Q: The target is the pilus assembly protein PilP from Francisella, and the binder is a 94-residue minibinder.
Target sequence: MNTKPTSLQQYPLSSFKFKGTVSQNNQIWGVVEKSMETKPIYVKEGELIGQNYGKVESITKEGIVVDEWKKDDQKRVWQKAQVVIH
Starting binder sequence: QRRRRRTRTTDFTFHFADGIVIPLKKRTRVSDGGDEEARERLLKLLVALAFRLHDERRRAKRKRGRYLQLPDIEFDFDDLFDEFERELAKVRAQ

Here is the predicted structure of the unmutated complex.
């Protein structure tokens, strides 16, 4: 419980650069770097990331597809958008 | 007959965004209950190794215009860093 901080949600998606993937059989992880650090960060499908309620939808050799939700200021509704970290 | 300790070889494949691919073979101990923390530590070590090898391959490509060629390497957990250093030394001697 206290060992799972959501630090990835404290940074905007634009601060992450896609570096590649690592795979084992049917499992795949995405590897990203935060823009001012060189330490790799691992993400998997379903992980929460970014400041707009982002959730990793899929991970491919070309990037990480993240489903985001943004509130429309005028309509008071949430709109879903996909952003690719690459 | 080695029944006290079981191991298996698994292949991790790292696909870097610039197209470089680094396959790593890893030997793990099979145990009851599976330790998620130990598995995550192992993944972190393998990714760190892959990033170091990737950096060396990019360096060699810039100087010679071709990929650094590393053989497929089987790692057992106890020998991981020793094997990595040995392979790096071979590459740097070229």
């Amino acid at each position: 419980m206290n060992t799972k901080p959501t630090s990835l949600q404290q940074y905007p998606l634009s601060s992450f650069k896609f570096k590649g993937t690592v795979s084992q059989n049917n499992q795949i992880w995405g590897v990203v770097e935060k823009s001012m650090e060189t330490k790799p960060i691992y993400v998997k499908e379903g992980e929460l990331i970014g400041q707009n309620y982002g959730k990793v939808e899929s991970i491919t050799k070309e990037g990480i597809v993240v489903d985001e939700w943004k509130k429309d200021d005028q309509k008071r509704v949430w709109q879903k958008a996909q952003v690719v970290i690459h | 007959q080695r029944r006290r300790r079981r191991t298996r070889t698994t292949d991790f494949t790292f696909h870097f965004a610039d197209g470089i691919v680094i396959p790593l073979k890893k030997r793990t101990r099979v145990s009851d209950g599976g330790d998620e923390e130990a598995r995550e530590r192992l993944l972190k070590l393998l990714v760190a190794l892959a990033f170091r090898l990737h950096d060396e391959r990019r360096r060699a490509k810039r100087k010679r215009g071709r990929y650094l060629q590393l053989p497929d390497i089987e790692f057992d957990f106890d020998d991981l860093f020793d094997e990595f250093e040995r392979e790096l030394a071979k590459v740097r001697a070229q």
Every structure and every outcome discussed here is computed by a structural model, so the effects are likely but have not been verified by measurement. Step 1 makes one edit, Asp11Arg, on the binder's first strand. The aspartate only grazes the target's Ser23 and Gln24. What does swapping its charge do?

A: The edited design ranks higher, by a plain margin, and becomes the parent sequence. Arg11 still only grazes Ser23 and Gln24, and elsewhere the binder's Leu43 loses its contact with the target's Val22. The listed contacts therefore don't explain the gain.

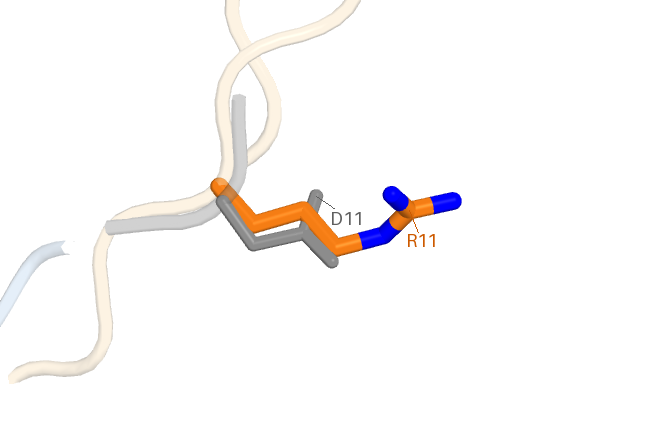
Close-up of Asp11Arg, with the old side chain in gray and the new one in orange; target residues would be blue, but none is close enough to be drawn. The close-ups each come from a single predicted structure, whose polar contacts are dashed; the text follows the consensus of the predictions, so the two can differ.

Q: Step 2 combines Phe14Val, Leu43Tyr and Lys44Arg. In the parent sequence, Phe14 on the first strand lies against the target's Val22. On the second helix, Leu43 rests on the target's Trp29 and Tyr42, and Lys44 also sits against Tyr42. How does the trio fare?

A: It ranks about level, so the parent sequence stays as it was. Val14 makes only slight contact with the target's Thr21 and Val22, and Tyr43 just reaches Val22. Arg44 has a hydrogen bond from its backbone to Tyr42. Nearby, the binder's Ala48 gains contact with Pro40 while Val47 loses it, and the binder's Asp55 forms a salt bridge with the target's Lys19 but sits close to Glu33, which has the same charge. Gains and losses may roughly cancel.

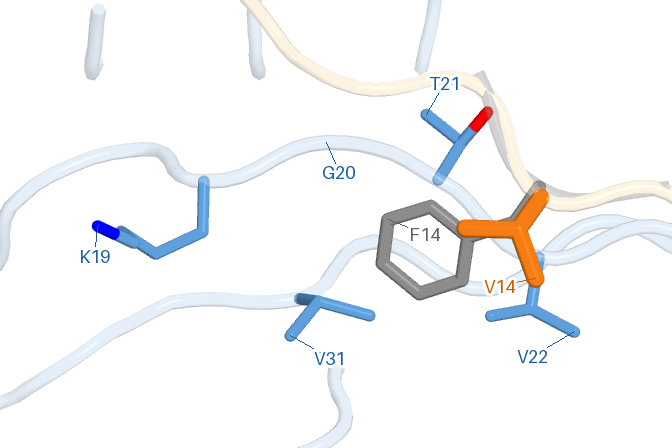
Close-up of Phe14Val, with the target's Lys19, Gly20, Thr21, Val22 and Val31 drawn.

Q: Step 3 pairs Thr13Trp with Leu43Glu. Thr13, on the first strand, pairs backbone to backbone with the target's Ser23, and Leu43 covers the target's Trp29 and Tyr42. What happens?

A: The pair ranks far lower, and the parent sequence is kept. The model gives no binding arrangement reliable enough to read new contacts from. One likely contributor is Glu43, which would put a negative charge where a greasy side chain had met two aromatic ones, but the two edits can't be separated here.

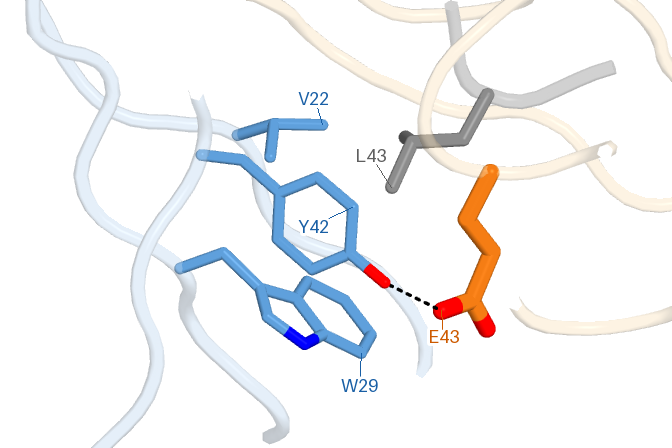
Close-up of Leu43Glu, with the target's Val22, Trp29 and Tyr42 drawn.

Q: Step 4 is Phe16Gln alone. Phe16 is near the end of the first strand and has only light contact with the target's Lys19 and Gly20. Does it matter that the ring goes?

A: It does: the edited design ranks plainly lower, and the parent sequence stands. No dependable pose is left to show what Gln16 touches. Phe16 contributes little direct contact, so the contacts alone don't account for the drop; the loss of a large nonpolar side chain is a possible reason.

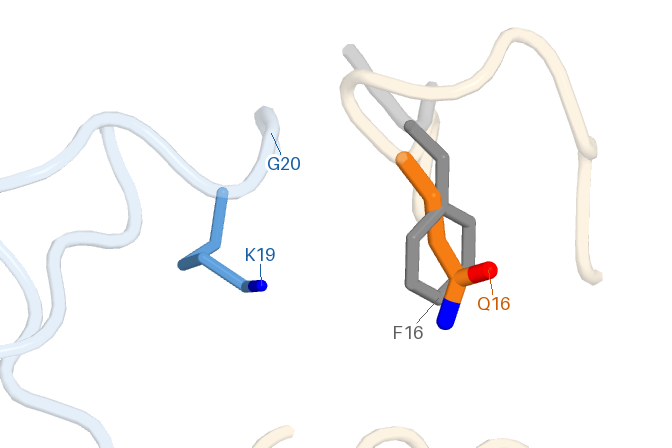
Close-up of Phe16Gln, with the target's Lys19 and Gly20 drawn.

Q: Step 5 is Phe12Asn, also on the first strand. Phe12 lies across the target's Val22 and Gln24. Can a small polar residue take its place?

A: The prediction says no. The design ranks far lower and the parent sequence is unchanged. The modelled complex is too uncertain to assign contacts to Asn12. Asparagine has neither the size nor the aromatic ring to cover Val22 as phenylalanine does, which probably explains much of the loss.

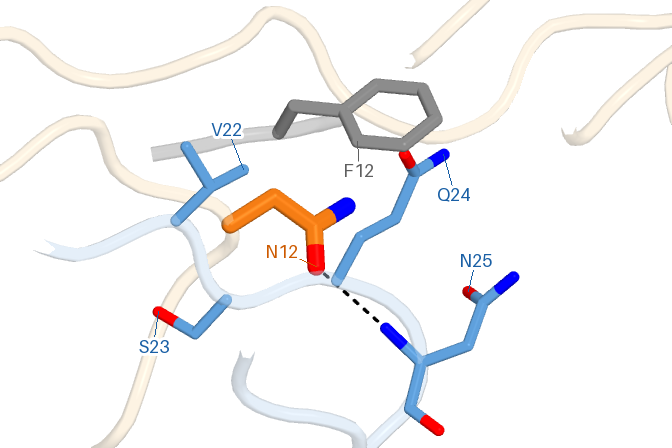
Close-up of Phe12Asn, with the target's Val22, Ser23, Gln24 and Asn25 drawn.

Q: Step 6 returns to position 13 with Thr13His alone. The threonine's listed contact is the backbone pairing with the target's Ser23. What does the new side chain change?

A: Very little. The design ranks about level with the parent sequence, which is retained. His13 keeps the same backbone pairing with Ser23, and that contact doesn't depend on side-chain chemistry, which is likely why the edit is tolerated.

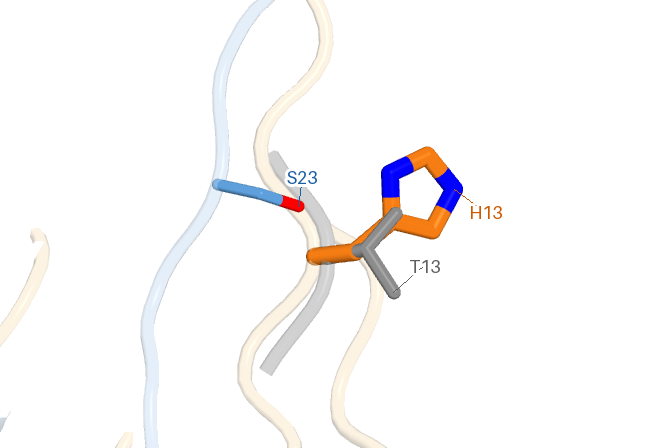
Close-up of Thr13His, with the target's Ser23 drawn.

Q: Step 7 makes two first-strand edits, Phe12Gln and Phe16Val. Phe12 covers the target's Val22 and Gln24, while Phe16 lightly meets Lys19 and Gly20. How does this pair do?

A: It ranks far lower, leaving the parent sequence in place. Neither new residue can be given contacts with any confidence. Gln12 is longer than the asparagine of step 5 but is still polar and without a ring, so it probably covers Val22 poorly too. How much Phe16Val adds to the damage is unknown.

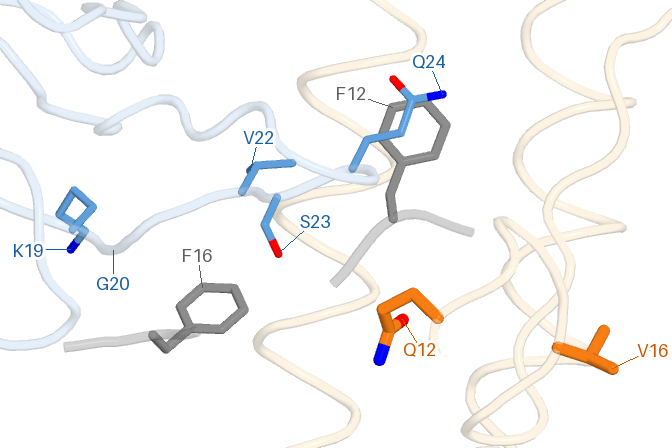
Close-up of Phe12Gln and Phe16Val, laid onto the earlier design's pose, with the target's Lys19, Gly20, Val22, Ser23 and Gln24 drawn.

Q: Step 8 puts three nonpolar residues on the first strand: Arg11Trp, His15Leu and Phe16Leu. Arg11 grazes the target's Ser23 and Gln24, His15 pairs backbone to backbone with Thr21, and Phe16 lightly touches Lys19 and Gly20. Does a greasier strand help?

A: It ranks far lower, and the parent sequence remains. The model no longer settles on a trustworthy interface. Three changes at once hide which one is responsible, and the old contacts don't single one out.

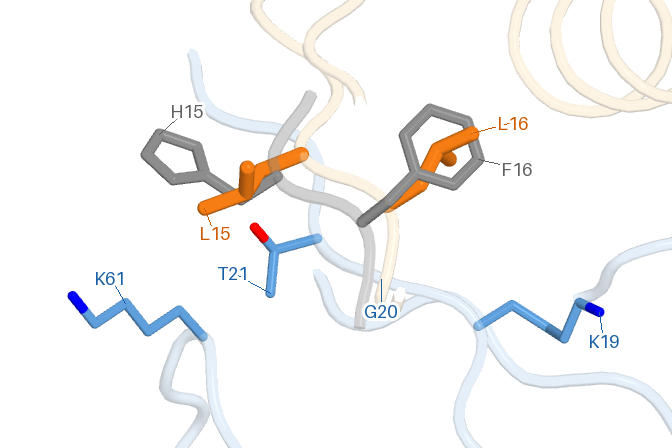
Close-up of His15Leu and Phe16Leu, with the target's Lys19, Gly20, Thr21 and Lys61 drawn.

Q: Step 9 joins Ala17Ser to Leu43Phe. Ala17, in the loop after the first strand, sits against the target's Phe18 and Lys19 and pairs with Lys19 through its backbone. Leu43 covers Trp29 and Tyr42. What is the result?

A: The two designs rank about level, so the parent sequence isn't replaced. Ser17 keeps all of alanine's contacts, and Phe43 touches Val22 as well as Trp29 and Tyr42. Phenylalanine is nonpolar like leucine, so it plausibly suits the same patch, but its extra contact brings no predicted gain in this pair.

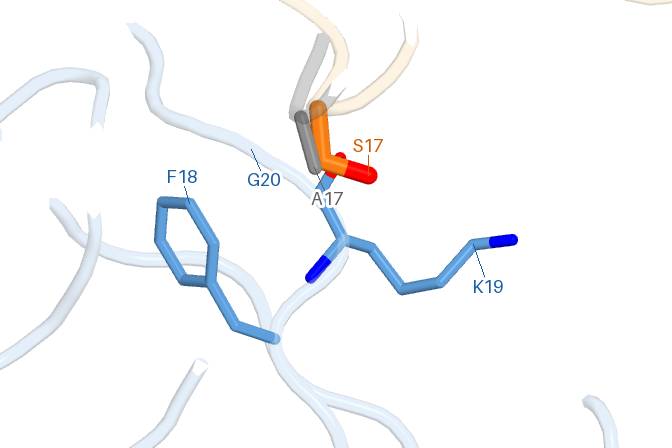
Close-up of Ala17Ser, with the target's Phe18, Lys19 and Gly20 drawn.

Q: Step 10 is Phe14Tyr alone, which adds one hydroxyl to the ring that rests on the target's Val22. Is that a small change?

A: Not in the prediction: the design ranks far lower, and the parent sequence holds. No reliable pose shows where Tyr14 would go. The likely problem is the added polar group, placed where the old ring met a nonpolar valine.

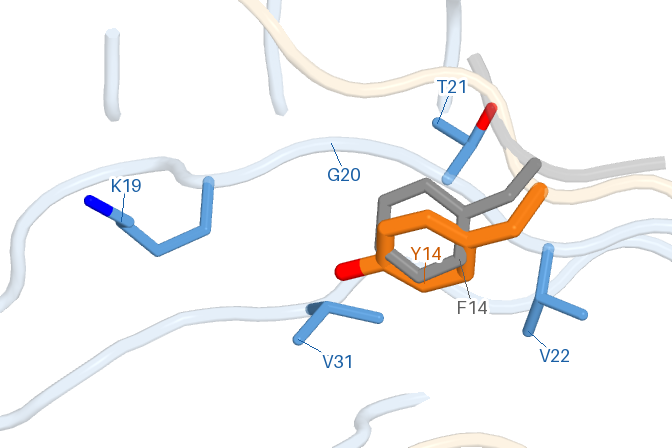
Close-up of Phe14Tyr, with the target's Lys19, Gly20, Thr21, Val22 and Val31 drawn.

Q: Step 11 introduces three tyrosines: Phe12Tyr, Phe14Tyr and Leu43Tyr. The residues they replace meet, in turn, the target's Val22 and Gln24, Val22 alone, and Trp29 with Tyr42. How does the set rank?

A: Far lower, so the parent sequence carries on. The new contacts can't be read with confidence. Since Phe14Tyr does similar harm alone in step 10, it may well account for much of this result, which says little about tyrosine at 12 or 43.

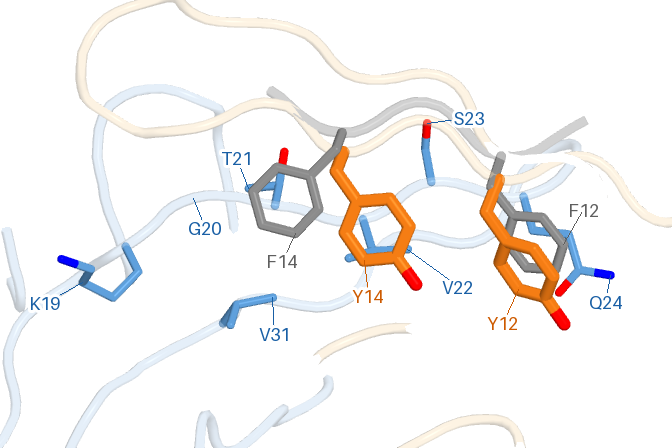
Close-up of Phe12Tyr and Phe14Tyr, with the target's Lys19, Gly20, Thr21, Val22, Ser23, Gln24 and Val31 drawn.

Q: Step 12 pairs Ala17Thr with Phe51Tyr. Ala17 holds the target's Phe18 and Lys19 as before, and Phe51, on the second helix, lies against Lys19 and Val31. What do these edits do?

A: Together they rank plainly higher and become the new parent sequence. Thr17 keeps alanine's contacts. Tyr51 rests on Val31, Glu33 and Pro40 and gains a hydrogen bond to Glu33, while the binder's Leu43 regains Val22. Tyrosine keeps the ring and adds a polar group that can answer Glu33, a likely source of the gain, though the pair was not split.

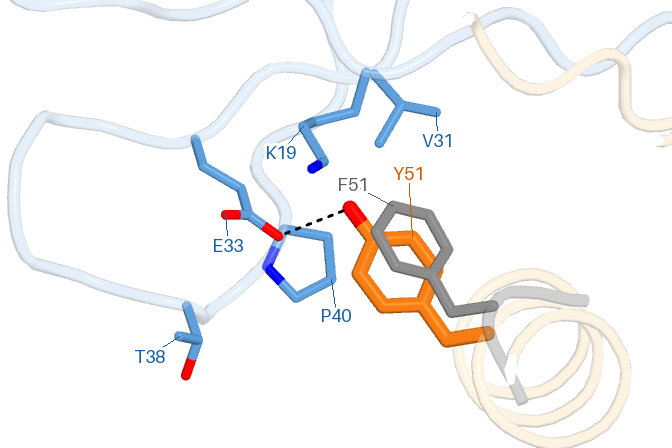
Close-up of Phe51Tyr, with the target's Lys19, Val31, Glu33, Thr38 and Pro40 drawn.

Q: Step 13 is Arg29Gly, on the binder's second strand. Arg29 has no steady contact with the target. Is it free to change?

A: Apparently not. The edited design ranks plainly lower, so the parent sequence stays. Gly29 doesn't touch the target either, but Leu43 loses Val22. The direct contacts at position 29 can't explain the drop; glycine's flexibility may make the strand less firm.

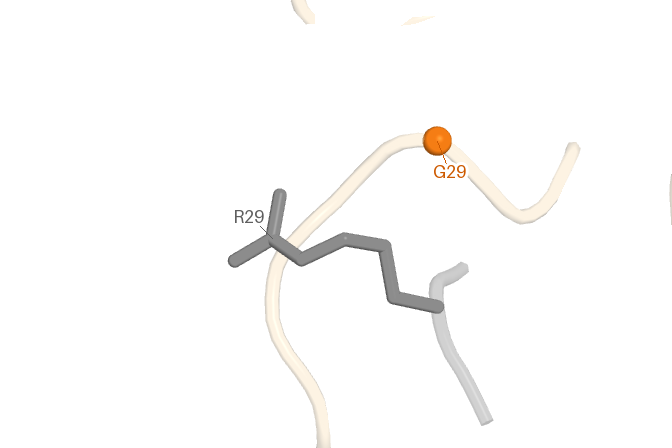
Close-up of Arg29Gly, with the old binder laid onto the new pose and no target residue close enough to be drawn.

Q: Step 14 combines Phe12Tyr, Glu40Ala and His54Trp. Phe12 covers the target's Val22 and Gln24; Glu40 and His54, both on the second helix, have no steady contact with it. What comes of the three?

A: They rank plainly higher as a group, and the parent sequence now includes them. Tyr12 keeps Val22 and Gln24, Ala40 brushes Tyr42, and Trp54 brushes Lys19. Meanwhile Leu43 loses Val22 and Tyr51 loses Val31. The contacts don't clearly explain the gain or show which edit drives it, but Tyr12 at least retains the aromatic cover.

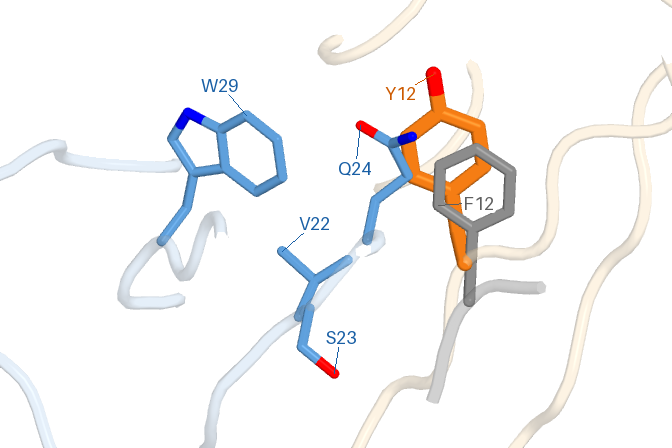
Close-up of Phe12Tyr, with the target's Val22, Ser23, Gln24 and Trp29 drawn.

Q: Step 15 is Thr13Glu, which places a negative charge beside the target's Ser23, where the threonine pairs through its backbone. Does the charge matter?

A: Hardly at all: it ranks about level, and the parent sequence is kept. Glu13 preserves the backbone pairing with Ser23. As with histidine in step 6, the side chain seems to matter little while that pairing survives.

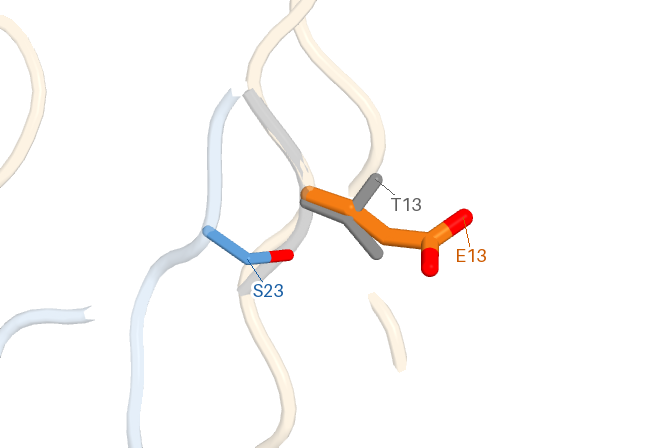
Close-up of Thr13Glu, with the target's Ser23 drawn.

Q: Step 16 makes three edits: Phe14His, Arg39Lys and Lys44Glu. Phe14 now covers the target's Val22 and Val31. On the second helix, Arg39 hydrogen-bonds to Gln27 and lies on Trp29, and Lys44 sits against Tyr42. What follows?

A: The trio ranks far lower, and the parent sequence is unchanged. His14 keeps Val22 but loses Val31, and the binder's Lys39 has no steady contact with the target. Glu44 gains a salt bridge with the target's own Lys39, and Val47 gains Val31, yet neither rescues the design. A more polar ring at 14 probably suits the two valines less well, though the edits are not separated.

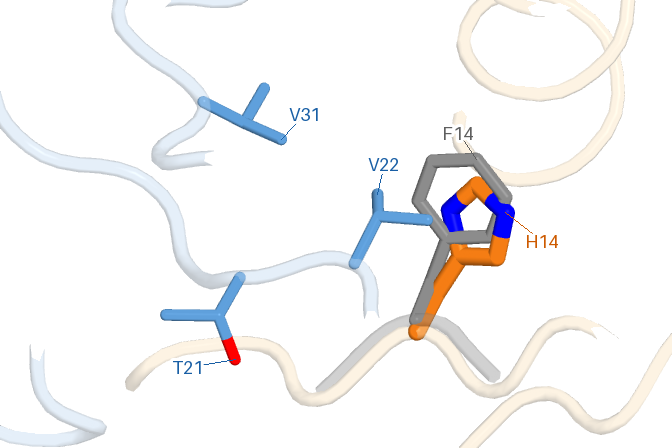
Close-up of Phe14His, with the target's Thr21, Val22 and Val31 drawn.

Q: Step 17 pairs Tyr12Phe with Thr17Ser. Tyr12 covers the target's Val22 and Gln24, and Thr17 sits on Phe18 and Lys19 with its backbone paired to Lys19. Both edits are small. Is the effect?

A: No, the design ranks far lower, and the parent sequence stands. Phe12 and Ser17 keep the earlier contacts, and Ser17's side chain even adds a hydrogen bond to the backbone of Lys19. The one listed loss is Phe14's contact with Val31. That seems too little to explain so large a drop, and the pair doesn't show which edit is to blame.

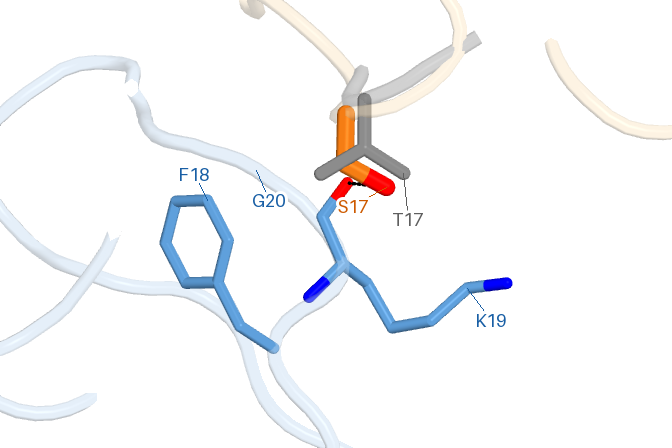
Close-up of Thr17Ser, with the target's Phe18, Lys19 and Gly20 drawn.

Q: Step 18 combines Thr13Ile, Arg39Glu and Ala60Leu. Thr13 pairs with the target's Ser23 through its backbone, Arg39 bonds to Gln27 and covers Trp29, and Ala60, farther along the second helix, has no steady target contact. Where does this land?

A: About level, so the parent sequence is not replaced. Ile13 keeps the Ser23 pairing, Glu39 only skims Gln27 and Trp29, and Leu60 still makes no steady contact. Losing most of Arg39's contact without a fall in rank suggests that it is not essential, unless another edit compensates.

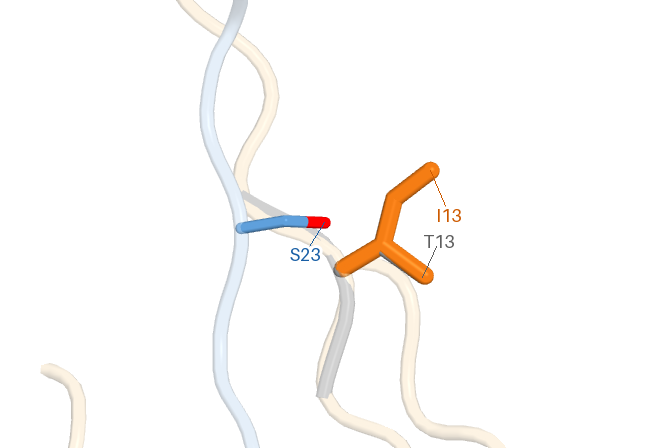
Close-up of Thr13Ile, with the target's Ser23 drawn.

Q: Which sequence is best overall, then?

A: The one reached at step 14, which carries Asp11Arg, Phe12Tyr, Ala17Thr, Glu40Ala, Phe51Tyr and His54Trp. It is predicted to rank far higher than the starting design.
Final binder sequence: QRRRRRTRTTRYTFHFTDGIVIPLKKRTRVSDGGDEEARARLLKLLVALAYRLWDERRRAKRKRGRYLQLPDIEFDFDDLFDEFERELAKVRAQ

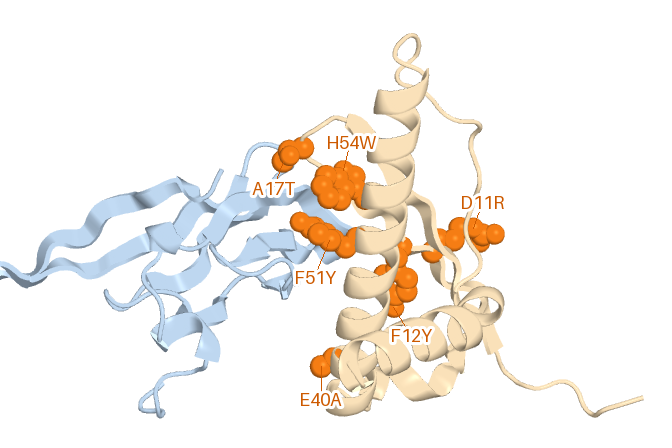
The whole final complex, with the target in pale blue, the binder in pale orange, and the side chains that differ from the start as orange spheres.

Q: What does this target want from a binder?

A: The predictions favor a first strand that pairs with the target's edge through its backbone and lays aromatic rings over its valines. Position 12 needs a large aromatic residue against Val22 and Gln24: asparagine fails alone and glutamine fails in a pair, while tyrosine belongs to the best design. Position 14 needs a nonpolar side chain against Val22 and Val31. Phenylalanine serves best, valine is tolerated within a trio, and tyrosine is clearly harmful. Phe16 is worth keeping, since no replacement tried there holds its rank.

Position 13 is permissive. Histidine and glutamate are tolerated alone, and isoleucine within a trio, all with the Ser23 pairing intact. In the loop, threonine at 17 sits in the best design, but its own share of the gain is unproven.

On the second helix, position 43 favors a nonpolar side chain over Trp29 and Tyr42, and glutamate is a poor prospect, though it was tried only alongside another edit. Tyrosine at 51 looks well suited to Pro40 and Glu33, offering a ring to one and a hydrogen bond to the other. Position 44 accepts lysine or arginine against Tyr42; glutamate appears only in a trio that falls far.

The main things to avoid are polar groups facing the valines and the assumption that an extra contact means a better design. Residues away from the interface deserve care too, as Arg29Gly shows.